Reading the interface between a minibinder and a bacterial ACT domain protein

The target is a bacterial ACT domain-containing protein, and the sequence used here may be only one domain of it. Its binding site runs across helices, strands and loops, with hydrophobic side chains interspersed with charged ones.

The target sequence is: MIKQISLFLENKKGRLAHVCRAMGEEGINIRALSIADTTDFGVLRLIVDDPQKAETQLKARGFSVTITDVVGIKVADRPGGLAEALDFLDDADVSVEYMYAFLGKCGDQAMVILRLNDTAKGLTVLTNSGIEIMEEAEAYNF

We begin with a 65-residue minibinder, two helices joined by a loop: MTQVQRMRERYRRSVRLLRHLFRSPPGSGGSPAFDRRMERMFDESDRQIDEAFDEAEEADRRARQ

Structure prediction before any mutation:
Amino acid sequence: MIKQISLFLENKKGRLAHVCRAMGEEGINIRALSIADTTDFGVLRLIVDDPQKAETQLKARGFSVTITDVVGIKVADRPGGLAEALDFLDDADVSVEYMYAFLGKCGDQAMVILRLNDTAKGLTVLTNSGIEIMEEAEAYNF
Amino acid sequence: MTQVQRMRERYRRSVRLLRHLFRSPPGSGGSPAFDRRMERMFDESDRQIDEAFDEAEEADRRARQ
């Protein structure tokens, strides 16, 4: 569905600063981001305007980059707005590995990225339950 | 603003919205204990990431000298 870029920051010292500068220099437009920090490395997760171009540019600069399929959903921009969608996934035994929000809003809706343990099943469950799914182009042009 | 500072602000906005979406609605049958647990989990993650950004801002400053 939506293509997420993951950058692995194995040597964390100075690496985050280097990535931030590189993305600015390449003109990569960030629509959503998440950062996870483990004992061994950091992971920067991004939704950008052109994921394949960004992957090429960042690899050329020596960064460890992968592309991951993720699902985008639209939820009410209010307290508990995620609860319904998460309940549907839980009832269907689909685990959310991580989630993060887009940097802006669309009217009364917030937009959230979900990484699921079973993307095809999760997408079916969410769609059948009436949860609005973001289209791929909408995510890149947000 | 530096590129590191721009990224830090983007991260903070994303987390702020996500926290909002996880909160129990006012007047619901929600659990205050659950809300406090979620807030503590977000705060711990934020502390870890803030350290990474502090280091990144210092590294950026050293590279400019």

Every structure here, and every gain, loss or tie in binding, is a computed estimate rather than a measurement. Each mutant carries one substitution in the binder and is compared with the template, meaning the best design so far.

P25, in the binder's loop, rests against the target's P79 and G80. Does predicted binding rise after P25->G? No, it stays flat, and the template is unchanged. Glycine only grazes those residues, and binder L21 and P26 lose contacts, while binder R13 gains a hydrogen bond to the backbone of target L103. The losses and the gain may offset each other.

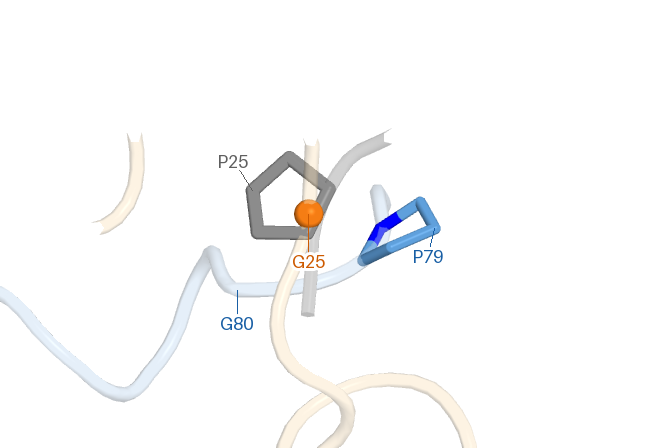
P25->G beside target P79 and G80, with the old side chain in gray, the new one in orange and target residues in blue. Only one of the repeated predictions is pictured each time, with dashes for its possible hydrogen bonds; the text follows the consensus of the predictions, so the two can differ.

R10, on the binder's first helix, lies against the target's I30, L33 and L103. How does R10->M change predicted affinity? It probably raises it, and this mutant becomes the template. Methionine meets the same residues, while binder Y11 shifts from target I35 to L33 and binder S14 loses its hydrogen bond to the L33 backbone. An uncharged chain plausibly suits this greasy patch, though the benefit may depend on the neighbors that move with it.

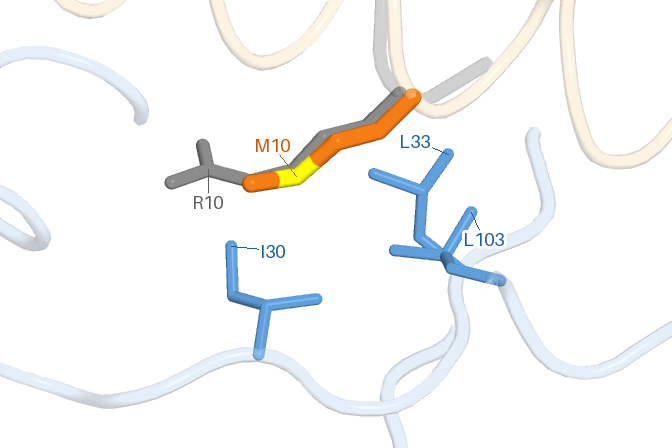
R10->M with target I30, L33 and L103.

Farther along that helix, H20 contacts the target's R78 and P79. Assuming the H20->Y mutant were built, would it beat the template? Probably not; they are predicted to be even, so histidine stays. Tyrosine also reaches target D77, but the broader contact brings no evident advantage.

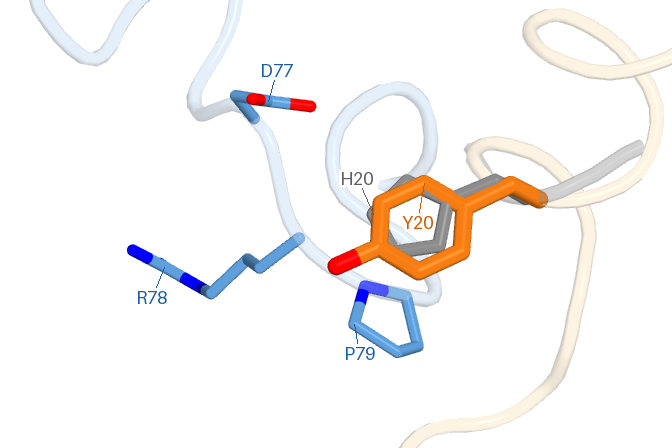
H20->Y with target D77, R78 and P79.

The binder's L17, also on the first helix, sits against target A101 and A110. Does L17->Y weaken binding? Yes, it is predicted to, and leucine is retained. Tyrosine still touches both alanines and adds a hydrogen bond to target D77, so the contacts alone do not explain the decline. Perhaps the larger ring fits awkwardly, or the new bond fails to repay the cost of stripping water from its polar partners.

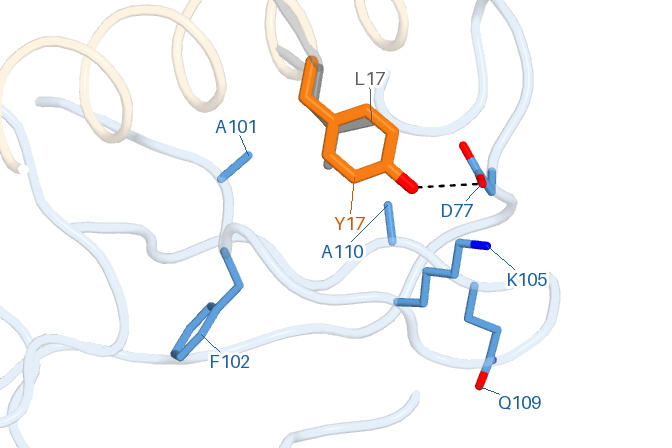
L17->Y among target residues including D77, A101 and A110.

S45, on the binder's second helix, has no lasting contact with the target. If S45->M were adopted, would it be worth keeping? Yes, predicted binding improves, and M45 joins the template. The methionine only brushes target M99. Elsewhere, binder Y11 gains contact with target S34 and I35, including a hydrogen bond to the I35 backbone, while binder L17, H20 and L21 give up some contacts. The benefit may be indirect, since methionine favors a helix more than serine does and can fill space between its neighbors.

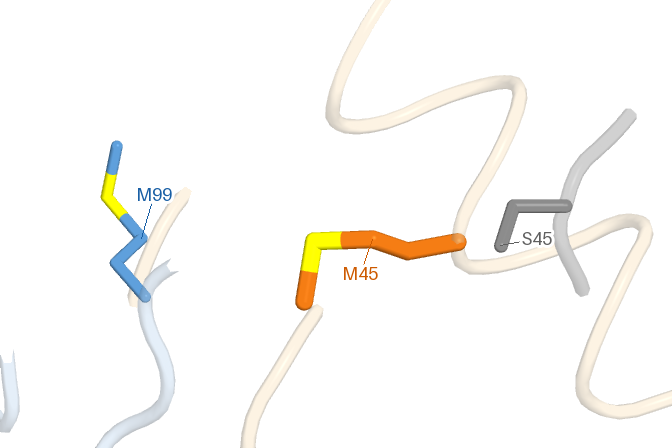
S45->M with target M99.

On the same helix, A52 lies just within reach of target L16 and I35. In short, what is the expected effect of A52->E on binding? Essentially none, and alanine remains. Glutamate makes fuller contact with I35 and reaches target D37, but that brings negative charges together, which may cancel the value of a closer fit.

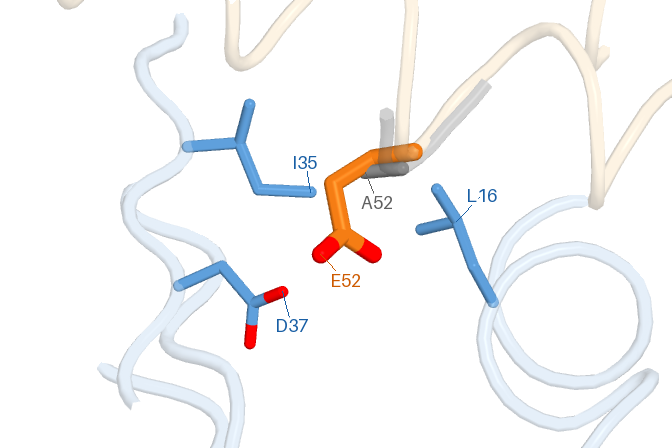
A52->E with target L16, I35 and D37.

A turn away, the binder's Q48 leans on target A36. Does predicted binding rise after Q48->R? No, it falls, so we keep glutamine. Arginine leaves A36 and merely skims target D37, T38 and T39, forming no salt bridge. Binder Y11 loses its hydrogen bond to target I35 and binder L18 parts from target Y100, although binder H20, L21 and F22 gain contacts. The shorter glutamine probably sits better against this strand.

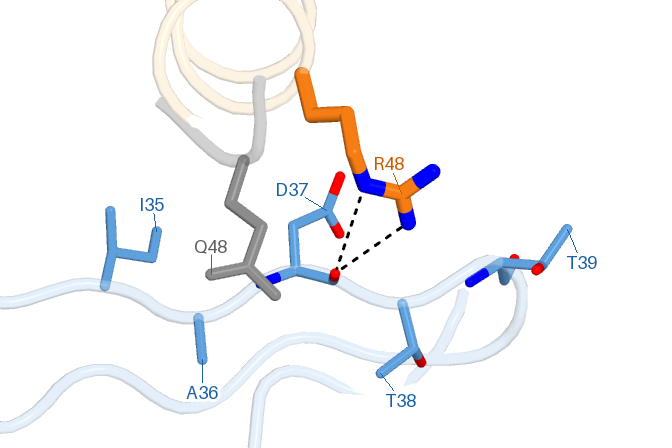
Q48->R beside the target stretch from I35 to T39.

Near the start of the binder's first helix, Q3 touches target C20 and G24. How does Q3->R change predicted affinity? It probably leaves it unchanged, and the template stands. Arginine meets the same residues, and its charge finds no partner.

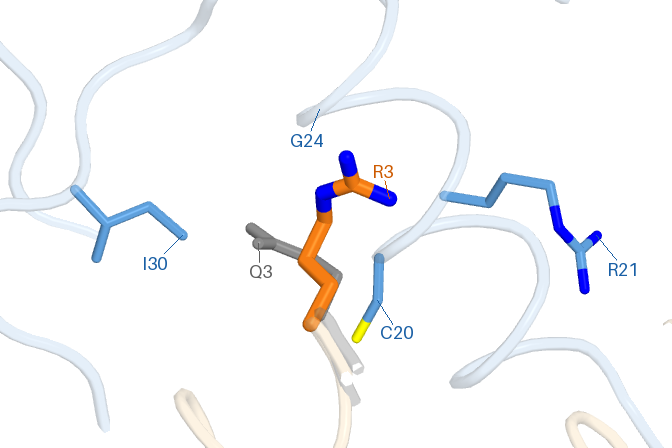
Q3->R with target C20, R21, G24 and I30.

The binder's Y11, on the first helix, lies along target L33, S34 and I35 and hydrogen-bonds to the I35 backbone. If we built the Y11->A mutant, would it outdo the template? Most likely, yes: it is predicted to bind better and is carried forward. Alanine keeps only a faint touch on L33, and binder M7 and M41 each lose contact, with target L44 and M99 respectively. However, binder I49 now settles against I35. One reading is that the bulky ring, despite its own contacts, keeps the second helix from seating well.

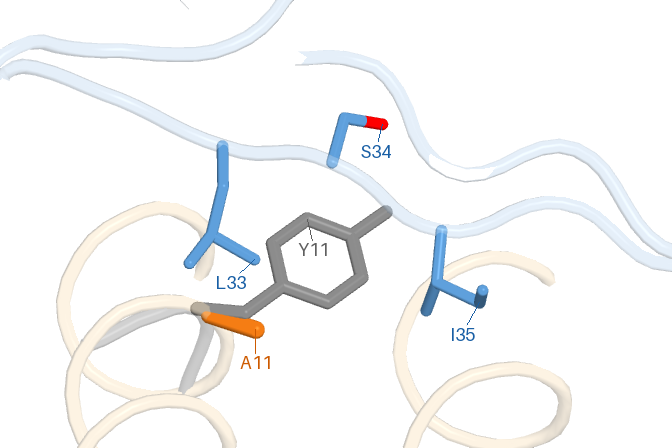
Y11->A with target L33, S34 and I35.

In this template, the binder's H20 touches only target P79. Does H20->Y weaken binding here? No, predicted binding looks unaffected, and histidine stays. Tyrosine adds contact with target R78, again extending across this loop without apparent benefit.

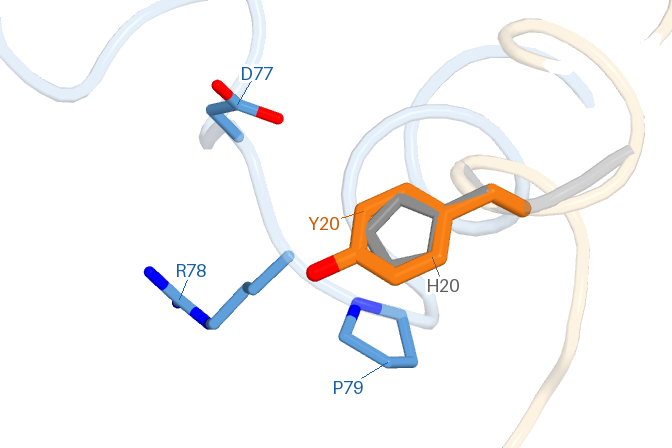
H20->Y near target D77, R78 and P79.

S24, in the binder's loop, makes only glancing contact with target G80 and A83. Would S24->R be worth keeping? Yes, modelled binding improves, and this mutant becomes the template. Arginine lies against A83 and forms a salt bridge with target D87. Its length probably matters as well as its charge: the hydrocarbon stem can cover the alanine while the tip reaches an acid too distant for serine.

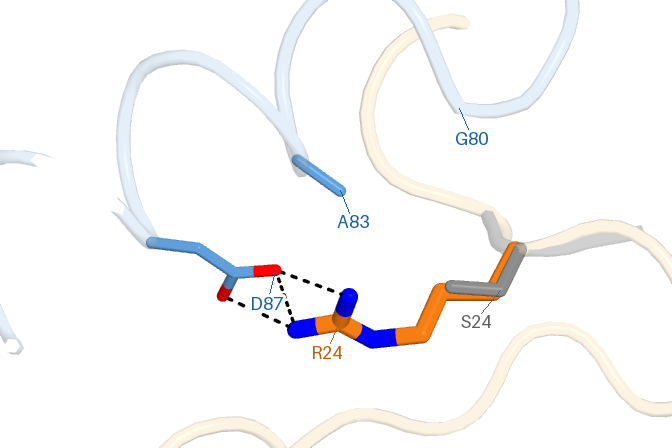
S24->R with target G80, A83 and D87.

A63, near the end of the binder's second helix, scarcely reaches target R21. What effect should we expect from A63->Q? No real change in binding is expected, so it is set aside. Glutamine hydrogen-bonds to R21, but water can probably satisfy both side chains about as well as they satisfy each other.

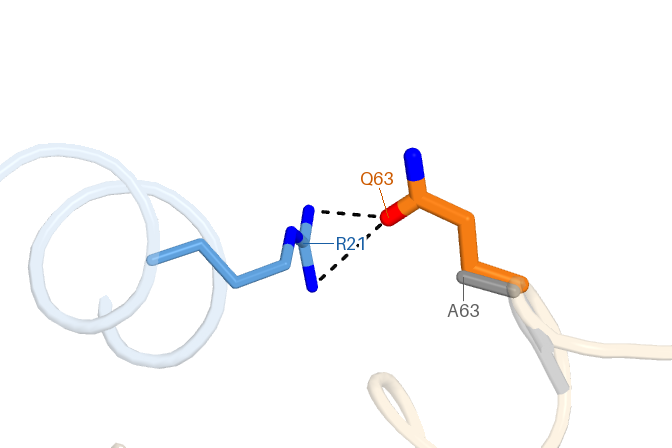
A63->Q with target R21.

The binder's P25 now only skirts target P79 and G80. Does predicted binding rise after P25->G in this setting? No, it holds level, and proline remains. Glycine has no steady contact with the target, which suggests that the proline's light touch contributes little.

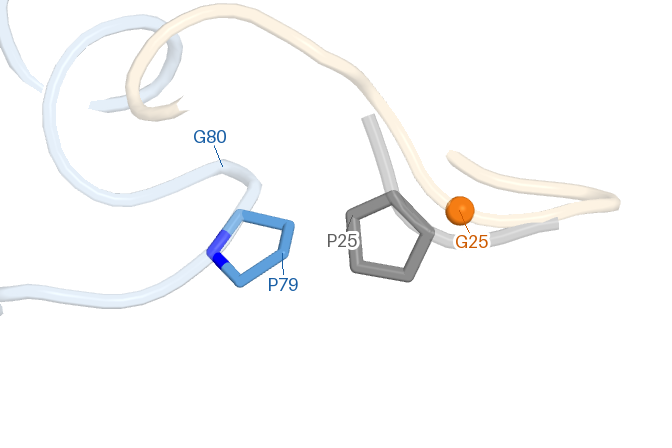
P25->G near target P79 and G80.

E51, on the binder's second helix, holds its negative charge close to that of target D37. How does E51->H change predicted affinity? It probably stays where it is, and the template keeps glutamate. Histidine contacts D37 and hydrogen-bonds to it, as does the backbone of binder A52. Trading repulsion for hydrogen bonds looks favorable, so these contacts do not account for the tie.

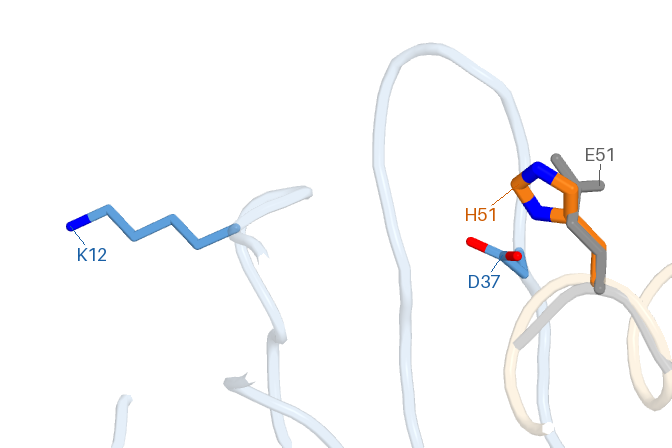
E51->H with target K12 and D37.

The binder's M10 nestles among target I30, L33 and L103. Assuming we restored arginine with M10->R, would that mutant beat the template? Probably not; their computed binding is about even, and methionine stays. Arginine keeps those contacts and adds a hydrogen bond to the I30 backbone. Methionine's earlier advantage therefore seems to depend on context, perhaps because the neighboring binder position 11 has since changed from tyrosine to alanine.

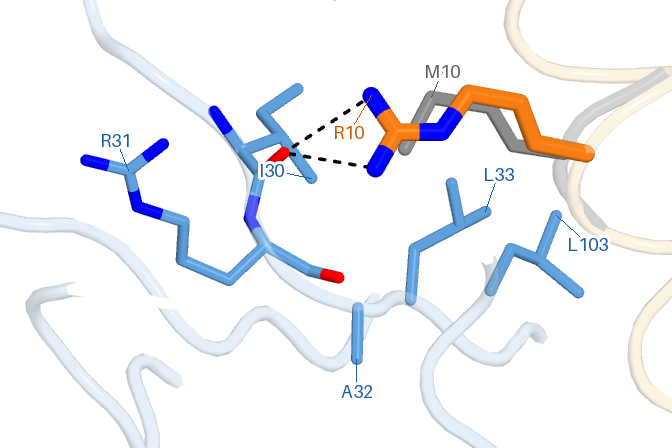
M10->R with target I30, R31, A32, L33 and L103.

L21, near the end of the binder's first helix, contacts target D77, L82 and A110, and its backbone hydrogen-bonds to that of target G80, G81 and L82. Does L21->R weaken binding? No, the prediction is about the same, and leucine is retained. Arginine preserves the backbone bonds and the A110 contact, and trades side-chain contact with L82 for a salt bridge to D77. The backbone bonds may be what matters most here.

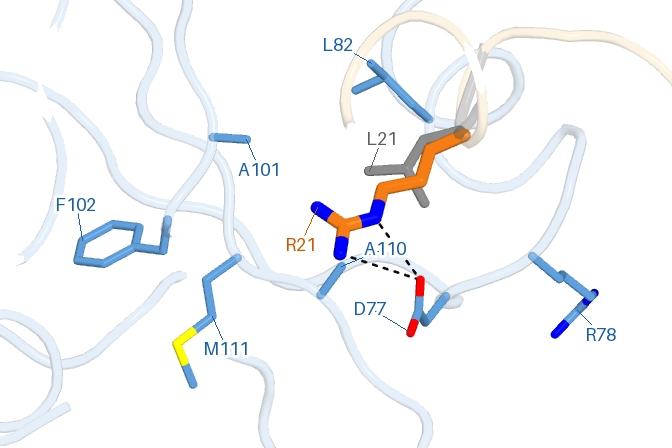
L21->R among target residues including D77, L82 and A110.

Next door, the binder's H20 still rests on target P79. If H20->F were adopted, would it earn its place? Not especially; predicted binding hardly moves, so it is not kept. Phenylalanine adds contact with target R78, much as tyrosine does, suggesting that a larger ring offers little with or without a hydroxyl.

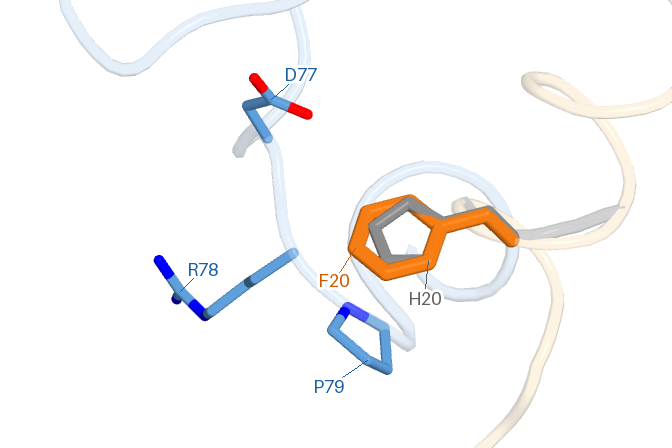
H20->F with target D77, R78 and P79.

The binder's A52 now sits against target I35. Briefly, what is A52->N expected to do to binding? It is expected to have no effect, and alanine stays. Asparagine keeps the I35 contact and hydrogen-bonds to target D37. Since it avoids glutamate's repulsion and still only ties, this position may simply be tolerant.

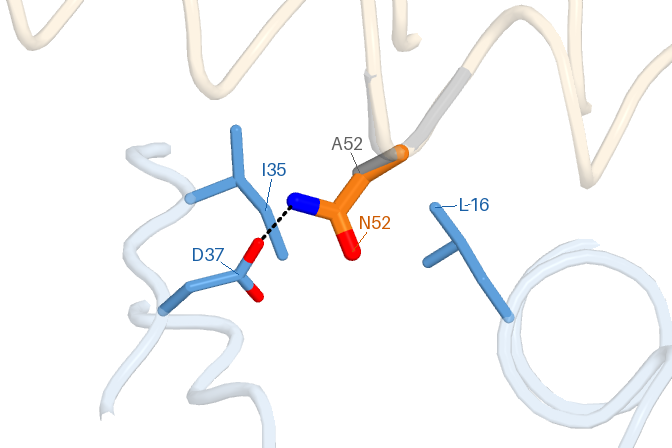
A52->N with target L16, I35 and D37.

Consider an acid in place of the binder's H20, whose ring meets target P79. Does predicted binding rise after H20->E? No, it stays flat, and the template is unchanged. Glutamate only grazes target R78, P79 and G80, while binder L18 gains contact with target L82. Even the ring appears dispensable at this position.

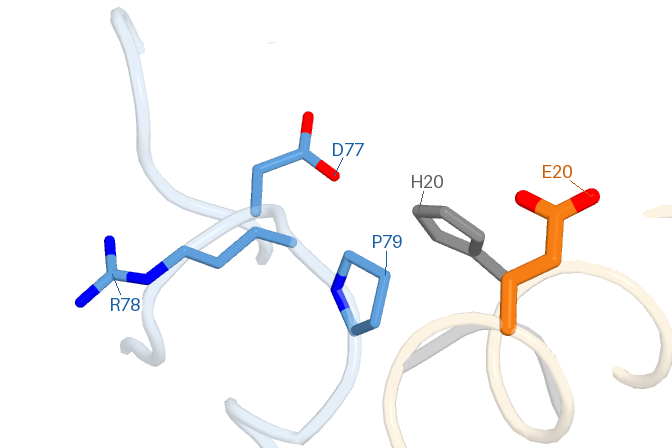
H20->E with target D77, R78 and P79.

The best design overall carries R10->M, Y11->A, S24->R and S45->M. It is predicted to bind far better than the starting design, and its interface is modelled with confidence. Its sequence is: MTQVQRMREMARRSVRLLRHLFRRPPGSGGSPAFDRRMERMFDEMDRQIDEAFDEAEEADRRARQ

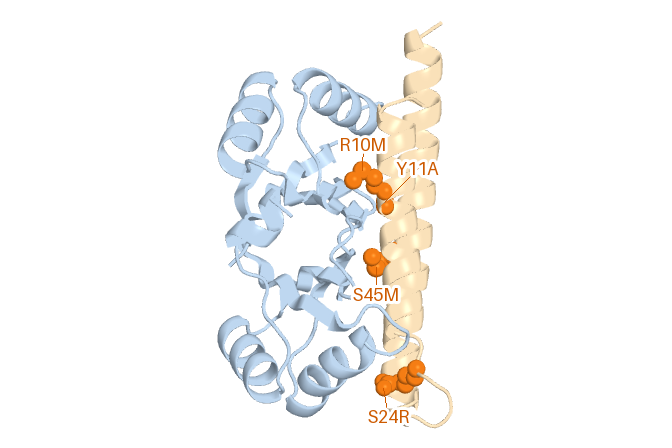
The whole final complex, with the target in pale blue, the binder in pale orange and the side chains that differ from the start as orange spheres.

What, then, does this target want from a binder? The predictions favor a largely hydrophobic face on the first helix. Binder V4, M7 and M10 cover the region around target C20, I30 and L33, binder L17 and L18 meet the strand bearing target A101, and binder L21 and F22 reach the helix bearing target L82 and L86. From the second helix, I49, F53 and A56 cover target L16, A17 and I35. Hydrogen bonds to the target's backbone come from binder S14, Q48 and E55 and from the main chain at positions 21 and 23. Salt bridges join binder R24, R37 and D60 to target D87, D90 and R21, respectively. Many of these positions are never varied, so their importance is inferred from the modelled structure.

Among the positions tested, the predictions favor a small side chain at 11, arginine at 24 and methionine at 45. Position 10 takes methionine well, though arginine does as well in the final setting. They disfavor tyrosine in place of leucine at 17 and arginine in place of glutamine at 48, and are indifferent to the substitutions tried at 3, 20, 21, 25, 51, 52 and 63. They also caution against choosing a side chain for an extra hydrogen bond alone, since on this surface such bonds repeatedly appear without any predicted gain.